Nanobody variants against a four-helix bundle copper-binding protein

The target was a four-helix bundle copper-binding protein, or possibly one domain of it, from an unclassified Candidatus Margulisiibacteriota bacterium.

Target sequence: MAKILELSDQIRECIGITKDCANTCTETQTYCLQLGGNHAELNHMRMLLDCTEMCNTCSDVMMRGSDYYQSICYTCAEICEWTAASCDQFEDMKMGMCADTCRQCANVCRQMSGKMGERSAA

Starting nanobody, numbered sequentially along the chain: DVQLVESGGGLVQAGGSLRLSCAASGFTFSEYPLYWGRQAPGKGREWVSGIARNSSYTAYASSVKGRFTISRDNAKNTLYLQMNNLKPEDTALYYCVKANYNYPVSFRDLDELAYWGQGTQVTVSS

The two are predicted to dock like this:
């Protein structure tokens, strides 16, 4: 008899946060395109697109119990951090909310990857 | 010890170009995001640009986007800032900035969560 997949509470929470981040980045893409200008600049839009796709992929591999979830979560965290940094280039509320969501996602994905940030000596 | 040594500043006329360099040592250069910051006369420090450890992502302040290009050469432990179409408003002391952590730091927190070099002066005349 095959064992039923059981997801820990930690993984289920990360799945939820990554899906929320993907949805937020998708909504933010449309918002940025409507505004145009620097909001719709290629580098910013690519970060939002990459974040959306990586967060959905990360969530899906965790839901499937895939052995690769740690590596994907590591990459997802890095992309989310830079997407948040890209949103920080702007002062409007929508960008601030997107940045906060991406940082929360990055933090949980970093924990799931088993690799926390390292501080260099001052 | 972390060392960040900026060079390439100088006096240039409006519309001109300069390329800044930052020679870095005392840490594993390829593991950290890096930034350029600046301080204009009589003003606080402000961020200018940031770059991911593998150059995959860059970010720019709106005042310089389209005119400045950040880059890095991890083999040479060197950070660059190409500055084109310079304006008198770009006059400032320009700093190489290293995040304290090997992940990006919010631009709002660079003064507190990053190490700043000594700076190189850029002066843009009308």
């Amino acid at each position: 008899m095959a064992k039923i997949l059981e997801l820990s509470d930690q993984i289920r929470e990360c799945i939820g946060i990554t899906k929320d981040c993907a949805n937020t980045c998708t909504e933010t893409q449309t918002y940025c395109l409507q505004l145009g200008g620097n909001h719709a600049e290629l580098n910013h839009m690519r970060m939002l697109l990459d974040c959306t796709e990586m967060c959905n992929t990360c969530s899906d591999v965790m839901m499937r119990g895939s052995d690769y979830y740690q590596s994907i979560c590591y990459t997802c965290a890095e992309i989310c951090e830079w997407t948040a940094a890209s949103c920080d280039q702007f002062e409007d509320m929508k960008m601030g909310m997107c940045a906060d969501t991406c940082r929360q996602c990055a933090n949980v994905c970093r924990q799931m990857s088993g690799k926390m940030g390292e501080r260099s000596a001052a | 010890d972390v060392q960040l040594v900026e060079s390439g500043g100088g006096l240039v006329q409006a519309g001109g170009s300069l390329r800044l360099s930052c020679a870095a040592s005392g840490f594993t250069f390829s593991e950290y995001p890096l930034y350029w910051g600046r301080q204009a006369p009589g003003k606080g420090r402000e961020w200018v640009s940031g770059i991911a450890r593998n150059s995959s992502y860059t970010a720019y302040a709106s005042s310089v986007k389209g005119r400045f290009t950040i880059s890095r050469d991890n083999a040479k432990n060197t950070l660059y800032l190409q500055m084109n179409n310079l304006k008198p408003e770009d006059t400032a002391l320009y700093y190489c900035v290293k995040a304290n952590y090997n992940y990006p730091v919010s631009f709002r927190d660079l003064d507190e969560l990053a190490y700043w070099g000594q700076g190189t002066q850029v002066t843009v005349s009308s």

Every structure and binding outcome described here was predicted by computation, and none was measured.

The first variant made the swap R53E in CDR2 of the starting nanobody, which served as the baseline. R53 had formed a salt bridge with the target's E78. Predicted affinity fell. E53 put a negative charge beside E78, so repulsion was the likely cause. Elsewhere, the binder's E31 came close to another like charge, the target's E118, and the binder's Y32 lost its hydrogen bond to the backbone of the target's S120. The swap was dropped.

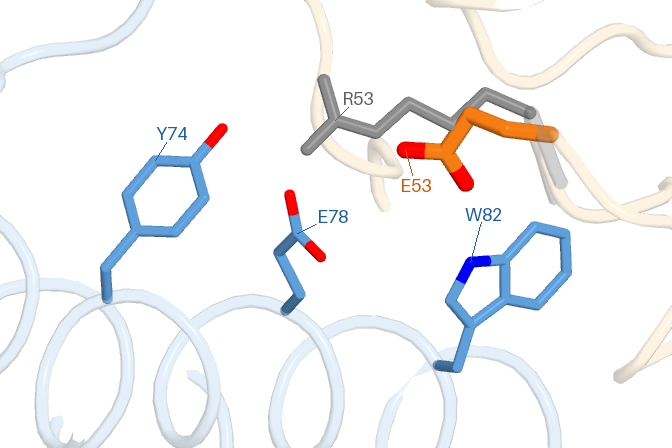
R53E near the target's Y74, E78 and W82, with the old side chain in gray, the new one in orange and target residues in blue. The close-ups each come from a single predicted structure, whose polar contacts are dashed; the text goes by what most predictions agree on, which may be fewer bonds.

The next variant combined I51L and T58V in CDR2 with P104D in CDR3. I51 had only grazed the target's W82, and T58 its N43 and M47, while P104 had packed against its E81 and W82. This variant ranked far lower and was set aside. The model could not place it on the target with confidence, which left no new contacts to interpret. An aspartate beside E81 and E78 would plausibly be repelled, and it would lack proline's rigid, nonpolar ring, but the three swaps were not separated.

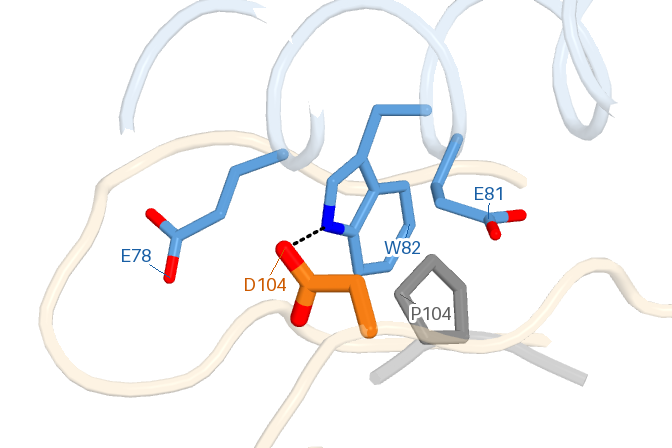
P104D with the target's E78, E81 and W82.

I51Y, A52L and T58H were then tried together in CDR2. A52 had rested against the target's W82, whereas I51 had only brushed that residue and T58 had lain at the edge of the target's N43 and M47. By the model, the result was much less likely to bind, and the baseline stood. No reliable binding arrangement emerged. All three replacements were larger, so crowding near W82 or distortion of the loop was possible, though no single swap could be blamed.

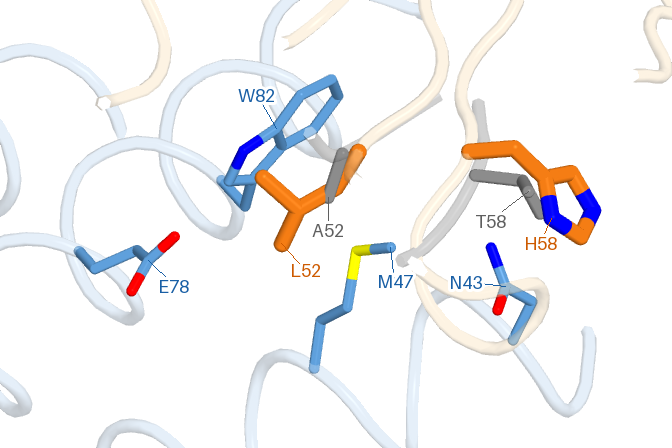
T58H and A52L with the target's N43, M47, E78 and W82.

A variant in CDR3 carried N100Y, N102E and Y103L. N100 had made a backbone-to-backbone hydrogen bond with the target's S120. N102 had packed on the target's E118 and hydrogen-bonded to its backbone, and Y103 had lain against the target's R110 and G117. The combination was expected to enhance affinity and became the baseline.

Y100 kept the backbone bond to S120. E102 gave up the bonds to E118 but still packed on it, and formed a hydrogen bond with the target's Y74. L103 settled against the target's Y74, E78 and R110. The binder's P104 also reached E78, while its W47 lost contact with the target's Q89. CDR3 seemed to sit more closely on the helical surface, although this variant alone could not show which swap mattered.

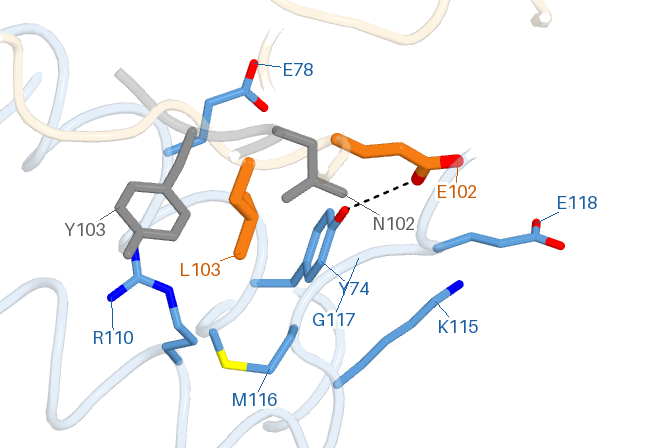
Y103L and N102E among target residues including Y74, E78, R110 and E118.

L103Y restored the original tyrosine, replacing the leucine that had packed on the target's Y74, E78 and R110. It ranked lower, so leucine stayed. The tyrosine kept R110 but lay toward the target's M116 and G117, leaving Y74 and E78, and the binder's Y32 stopped packing on the target's S120. This single swap supported a contribution from L103 to the preceding gain. A compact aliphatic side chain probably fitted between the ring of Y74 and the nonpolar stems of E78 and R110 better than a long aromatic one.

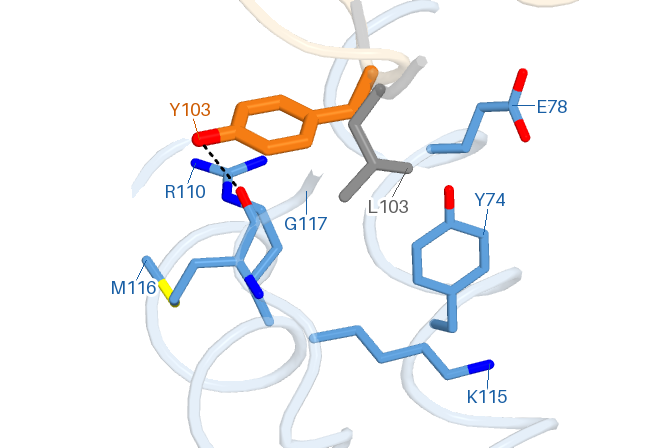
L103Y with the target's Y74, E78, R110, M116 and G117.

F107H changed a CDR3 phenylalanine that had packed on the target's A85. Predicted affinity rose, and the swap was carried forward. H107 packed on the target's D88 and hydrogen-bonded to both D88 and the target's R103, while the binder's Y101 gained contact with the target's M116. Histidine keeps a flat ring but adds nitrogens that can donate or accept hydrogen bonds, which probably suited this charged patch better than a purely nonpolar ring.

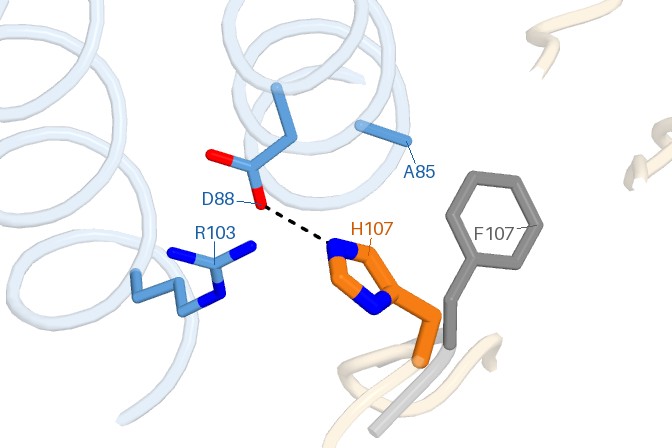
F107H with the target's A85, D88 and R103.

R53Q, Y101R and L103A came next as one variant. R53 had paired with the target's E78, Y101 had packed on its M116 and R119, and L103 on its Y74, E78 and R110. The set was expected to reduce affinity sharply and was not kept. The model found no dependable placement for it. Alanine would remove most of the leucine's packing, and arginine at 101 would bring a positive charge near R119. Either might have hurt, but their effects could not be told apart from each other or from R53Q.

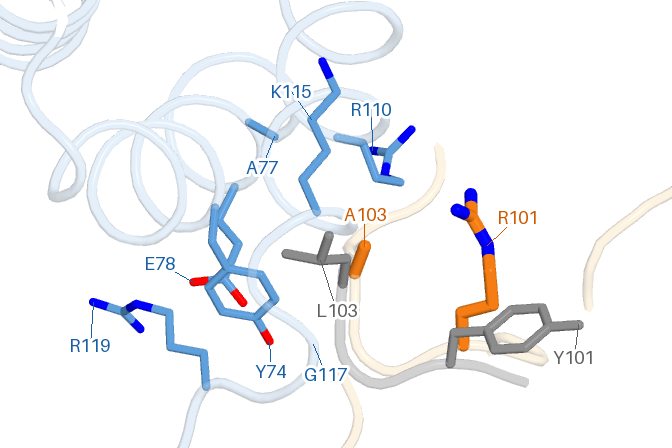
Y101R and L103A with target residues including Y74, E78, R110 and R119.

Another variant joined A59N in CDR2 with Y100D and Y115M in CDR3. In the baseline, A59 packed on the target's A85 and Q89, and Y100 lay against its R119 while keeping the backbone bond to S120. Y115 made only glancing contact with the target's S120, A121 and A122. Predicted affinity dropped steeply, leaving the baseline in place. N59 kept the alanine's contacts and added the target's W82. D100 held the backbone bond but no longer packed on R119, M115 had no stable contact, and the binder's S62 came away from the target's E91. Removing aromatic rings beside the target's C-terminal tail was a plausible cause, though the swaps were confounded.

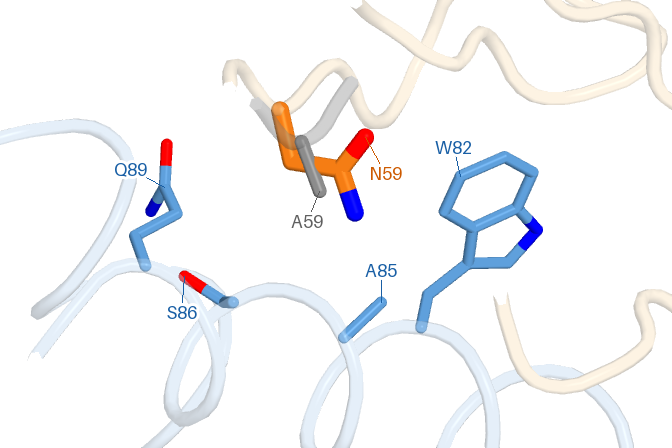
A59N with the target's W82, A85, S86 and Q89.

R53Y replaced the arginine that formed the salt bridge to the target's E78. Predicted affinity was essentially unchanged, and the baseline kept R53. The tyrosine hardly reached E78, and the binder's P33 lost its packing on the target's W82. The salt bridge therefore seemed dispensable, at least with a tyrosine in its place.

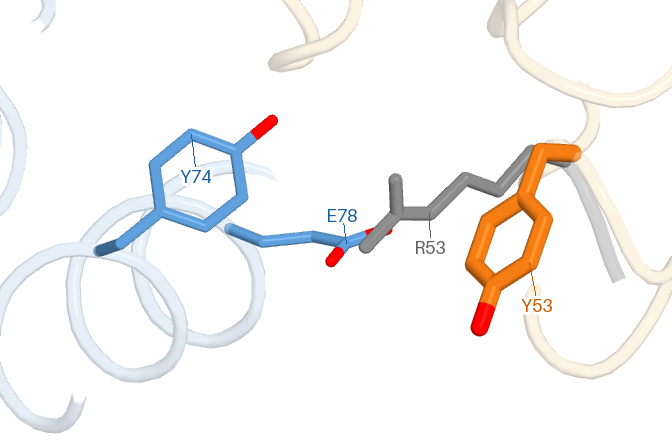
R53Y with the target's Y74 and E78.

R53H put a histidine in place of the same partner of the target's E78. It ranked about level with the baseline and was not adopted. H53 hydrogen-bonded to E78, and the binder's P33 again left the target's W82. Since arginine, tyrosine and histidine fared alike, the earlier penalty for glutamate probably came from repulsion more than from losing the salt bridge.

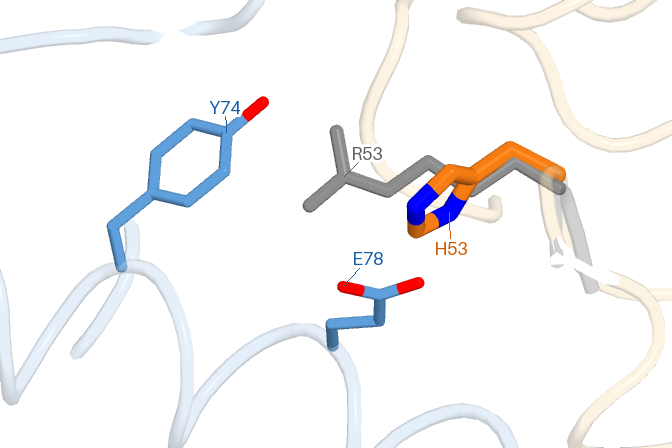
R53H with the target's Y74 and E78.

G26Y and Y32W in CDR1 were combined with Y101L in CDR3. G26 had just reached the target's A121, Y32 had hydrogen-bonded to the backbone of its E118, and Y101 had packed on its M116 and R119. The model made this variant far less likely to bind, and it was discarded. Neither Y26 nor W32 held a lasting contact, and L101 only skimmed E118. The binder's P33, A59 and S62 also lost contacts with the target's W82, Q89 and E91, respectively. The hold on the tail appeared to loosen, with effects across the interface that could not be assigned to one swap.

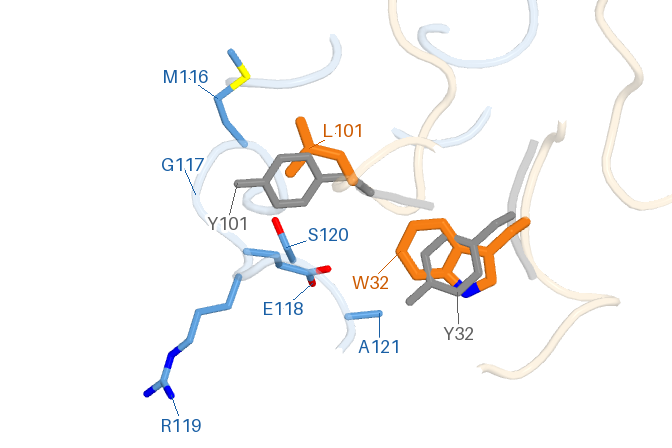
Y32W and Y101L beside the target's residues M116 to A121.

Y101F, L103I and R108E were made together in CDR3. Y101 had packed on the target's M116 and R119, and L103 on its Y74, E78 and R110, while R108 had sat near the like charge of the target's R103. The variant ranked lower and was not carried forward. F101 packed on the target's G117, E118 and R119, and I103 kept Y74 and R110 but exchanged E78 for A77. E108 scarcely met R103, so reversing the charge produced no salt bridge. The binder's K65 gained a hydrogen bond to the target's Q89, and its P33 lost contact with W82. These mixed changes did not clearly explain the decline.

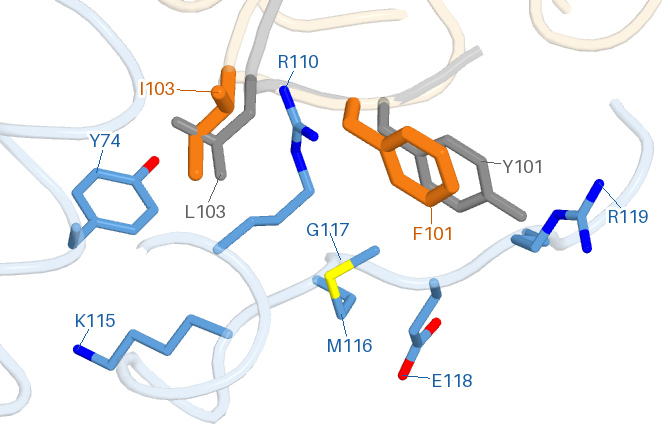
L103I and Y101F with target residues including Y74, R110, E118 and R119.

A114G removed the methyl group from a CDR3 residue that had no steady contact with the target. The swap was expected to enhance affinity, and this variant became the baseline. G114 made no steady contact either, but other binder residues gained some: V2 packed on the target's A122, R108 formed a salt bridge with its D88, and E112 formed one with its R119. The binder's P33 lost its packing on the target's W82. The effect was presumably indirect, with glycine's smaller size or greater backbone freedom letting CDR3 settle differently.

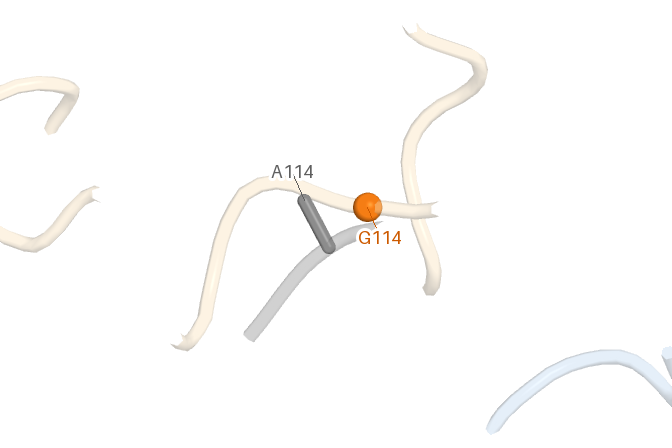
A114G, with no target residue close enough to be drawn.

Y100D was then tested alone. Y100 had packed on the target's R119 and used its backbone to hydrogen-bond with S120. Predicted affinity fell sharply, and the tyrosine was retained. D100 kept the backbone-to-backbone bond and formed a salt bridge with R119, but it no longer packed on that residue. The binder's V2, S106 and H107 lost contacts with the target's A122, E81 and A85, respectively, although L103 regained the target's R110 and H107 its bond to D88. An exposed salt bridge was apparently a poor substitute for an aromatic ring lying against arginine. The result also suggested that Y100D could account for much of the earlier loss with A59N and Y115M.

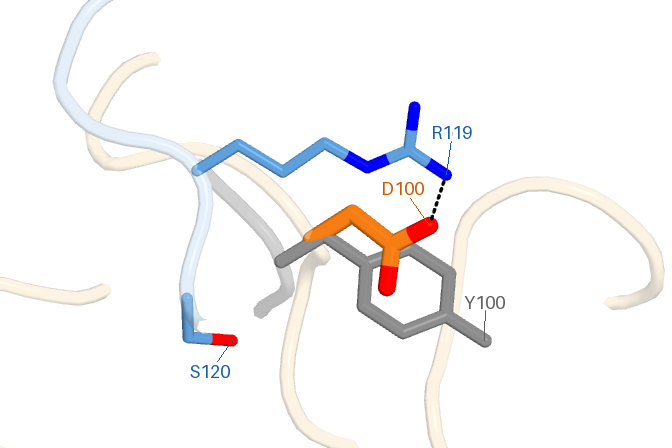
Y100D with the target's R119 and S120.

Y100E put a longer acidic side chain in place of the tyrosine that lay on the target's R119 and bonded to its S120. This variant ranked lower, though by less than the aspartate had, and the baseline held. E100 both packed on R119 and formed a salt bridge with it, but the backbone bonds to S120 disappeared. The binder's Y32 also left S120, and its V2 and S106 lost the same contacts as with aspartate. Glutamate's extra methylene may have preserved some packing, which would explain the milder penalty.

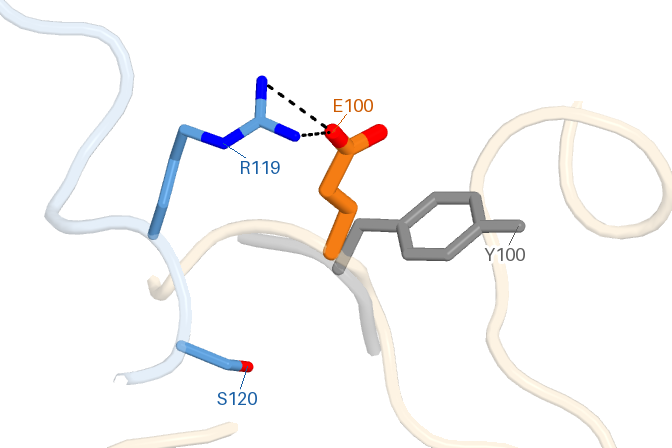
Y100E with the target's R119 and S120.

S106K changed a CDR3 serine that had hydrogen-bonded to the target's E81 through its backbone, and had both packed on and hydrogen-bonded to the target's R103. By the model, binding became much less likely, so serine stayed. K106 found no stable partner on the target, and the binder's R108 lost a salt bridge with the target's D100. A long, positive side chain probably could not occupy the serine's place beside R103 and may have displaced this part of the loop.

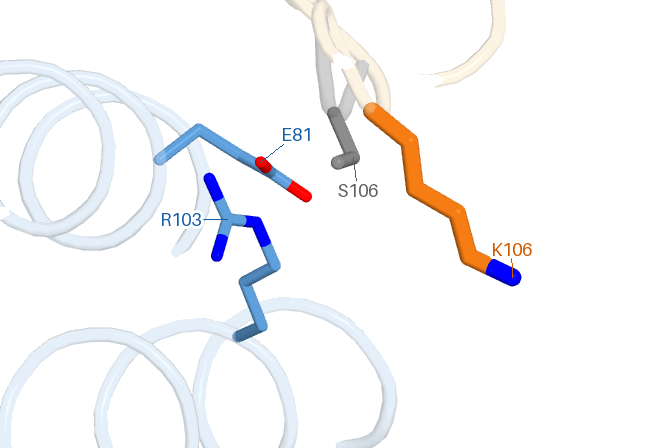
S106K with the target's E81 and R103.

The best design overall was the baseline established by A114G, which also carried N100Y, N102E, Y103L and F107H. It ranked far higher than the starting nanobody, and its interface was predicted with confidence.

Final sequence: DVQLVESGGGLVQAGGSLRLSCAASGFTFSEYPLYWGRQAPGKGREWVSGIARNSSYTAYASSVKGRFTISRDNAKNTLYLQMNNLKPEDTALYYCVKAYYELPVSHRDLDELGYWGQGTQVTVSS

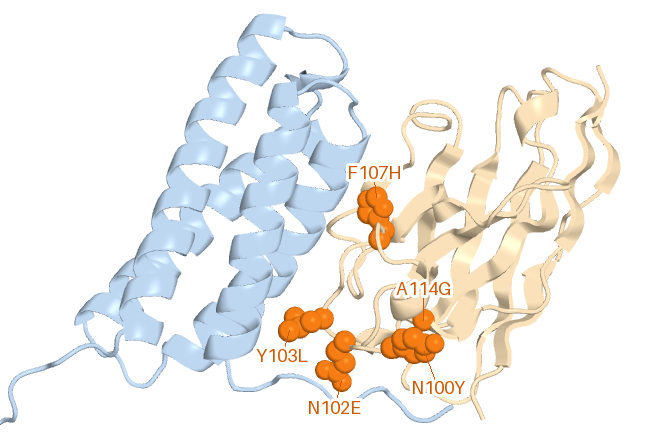
The whole final complex, with the target in pale blue, the binder in pale orange and the side chains that differ from the start as orange spheres.

The predictions favored a binder that held both the target's helical face and its C-terminal tail. On the tail, they favored tyrosine at binder position 100, packed on the target's R119 with its backbone bonded to S120. The binder's Y32, K98, Y101, E112 and Y115 added contacts there, although none was tested alone. On the helices, leucine was preferred to tyrosine at 103, against the target's Y74 and E78, and serine to lysine at 106, by the target's E81 and R103. Histidine was preferred to phenylalanine at 107, beside the target's D88, though it only packed there in the final model. Glycine at 114 appeared to help indirectly, while E102 ended without a clear contact and its value remained uncertain.

The target's W82 was covered by the binder's A52, Y57 and P104, with Y57 also reaching the target's M47, D50 and I79. Variants that changed A52 or P104 along with other residues ranked far lower, so keeping these compact residues was the cautious reading. Position 53 accepted arginine, histidine or tyrosine. The predictions disfavored an acid at 53 next to the target's E78, a long positive side chain at 106, and trading the ring at 100 for an acid, even when that created a salt bridge.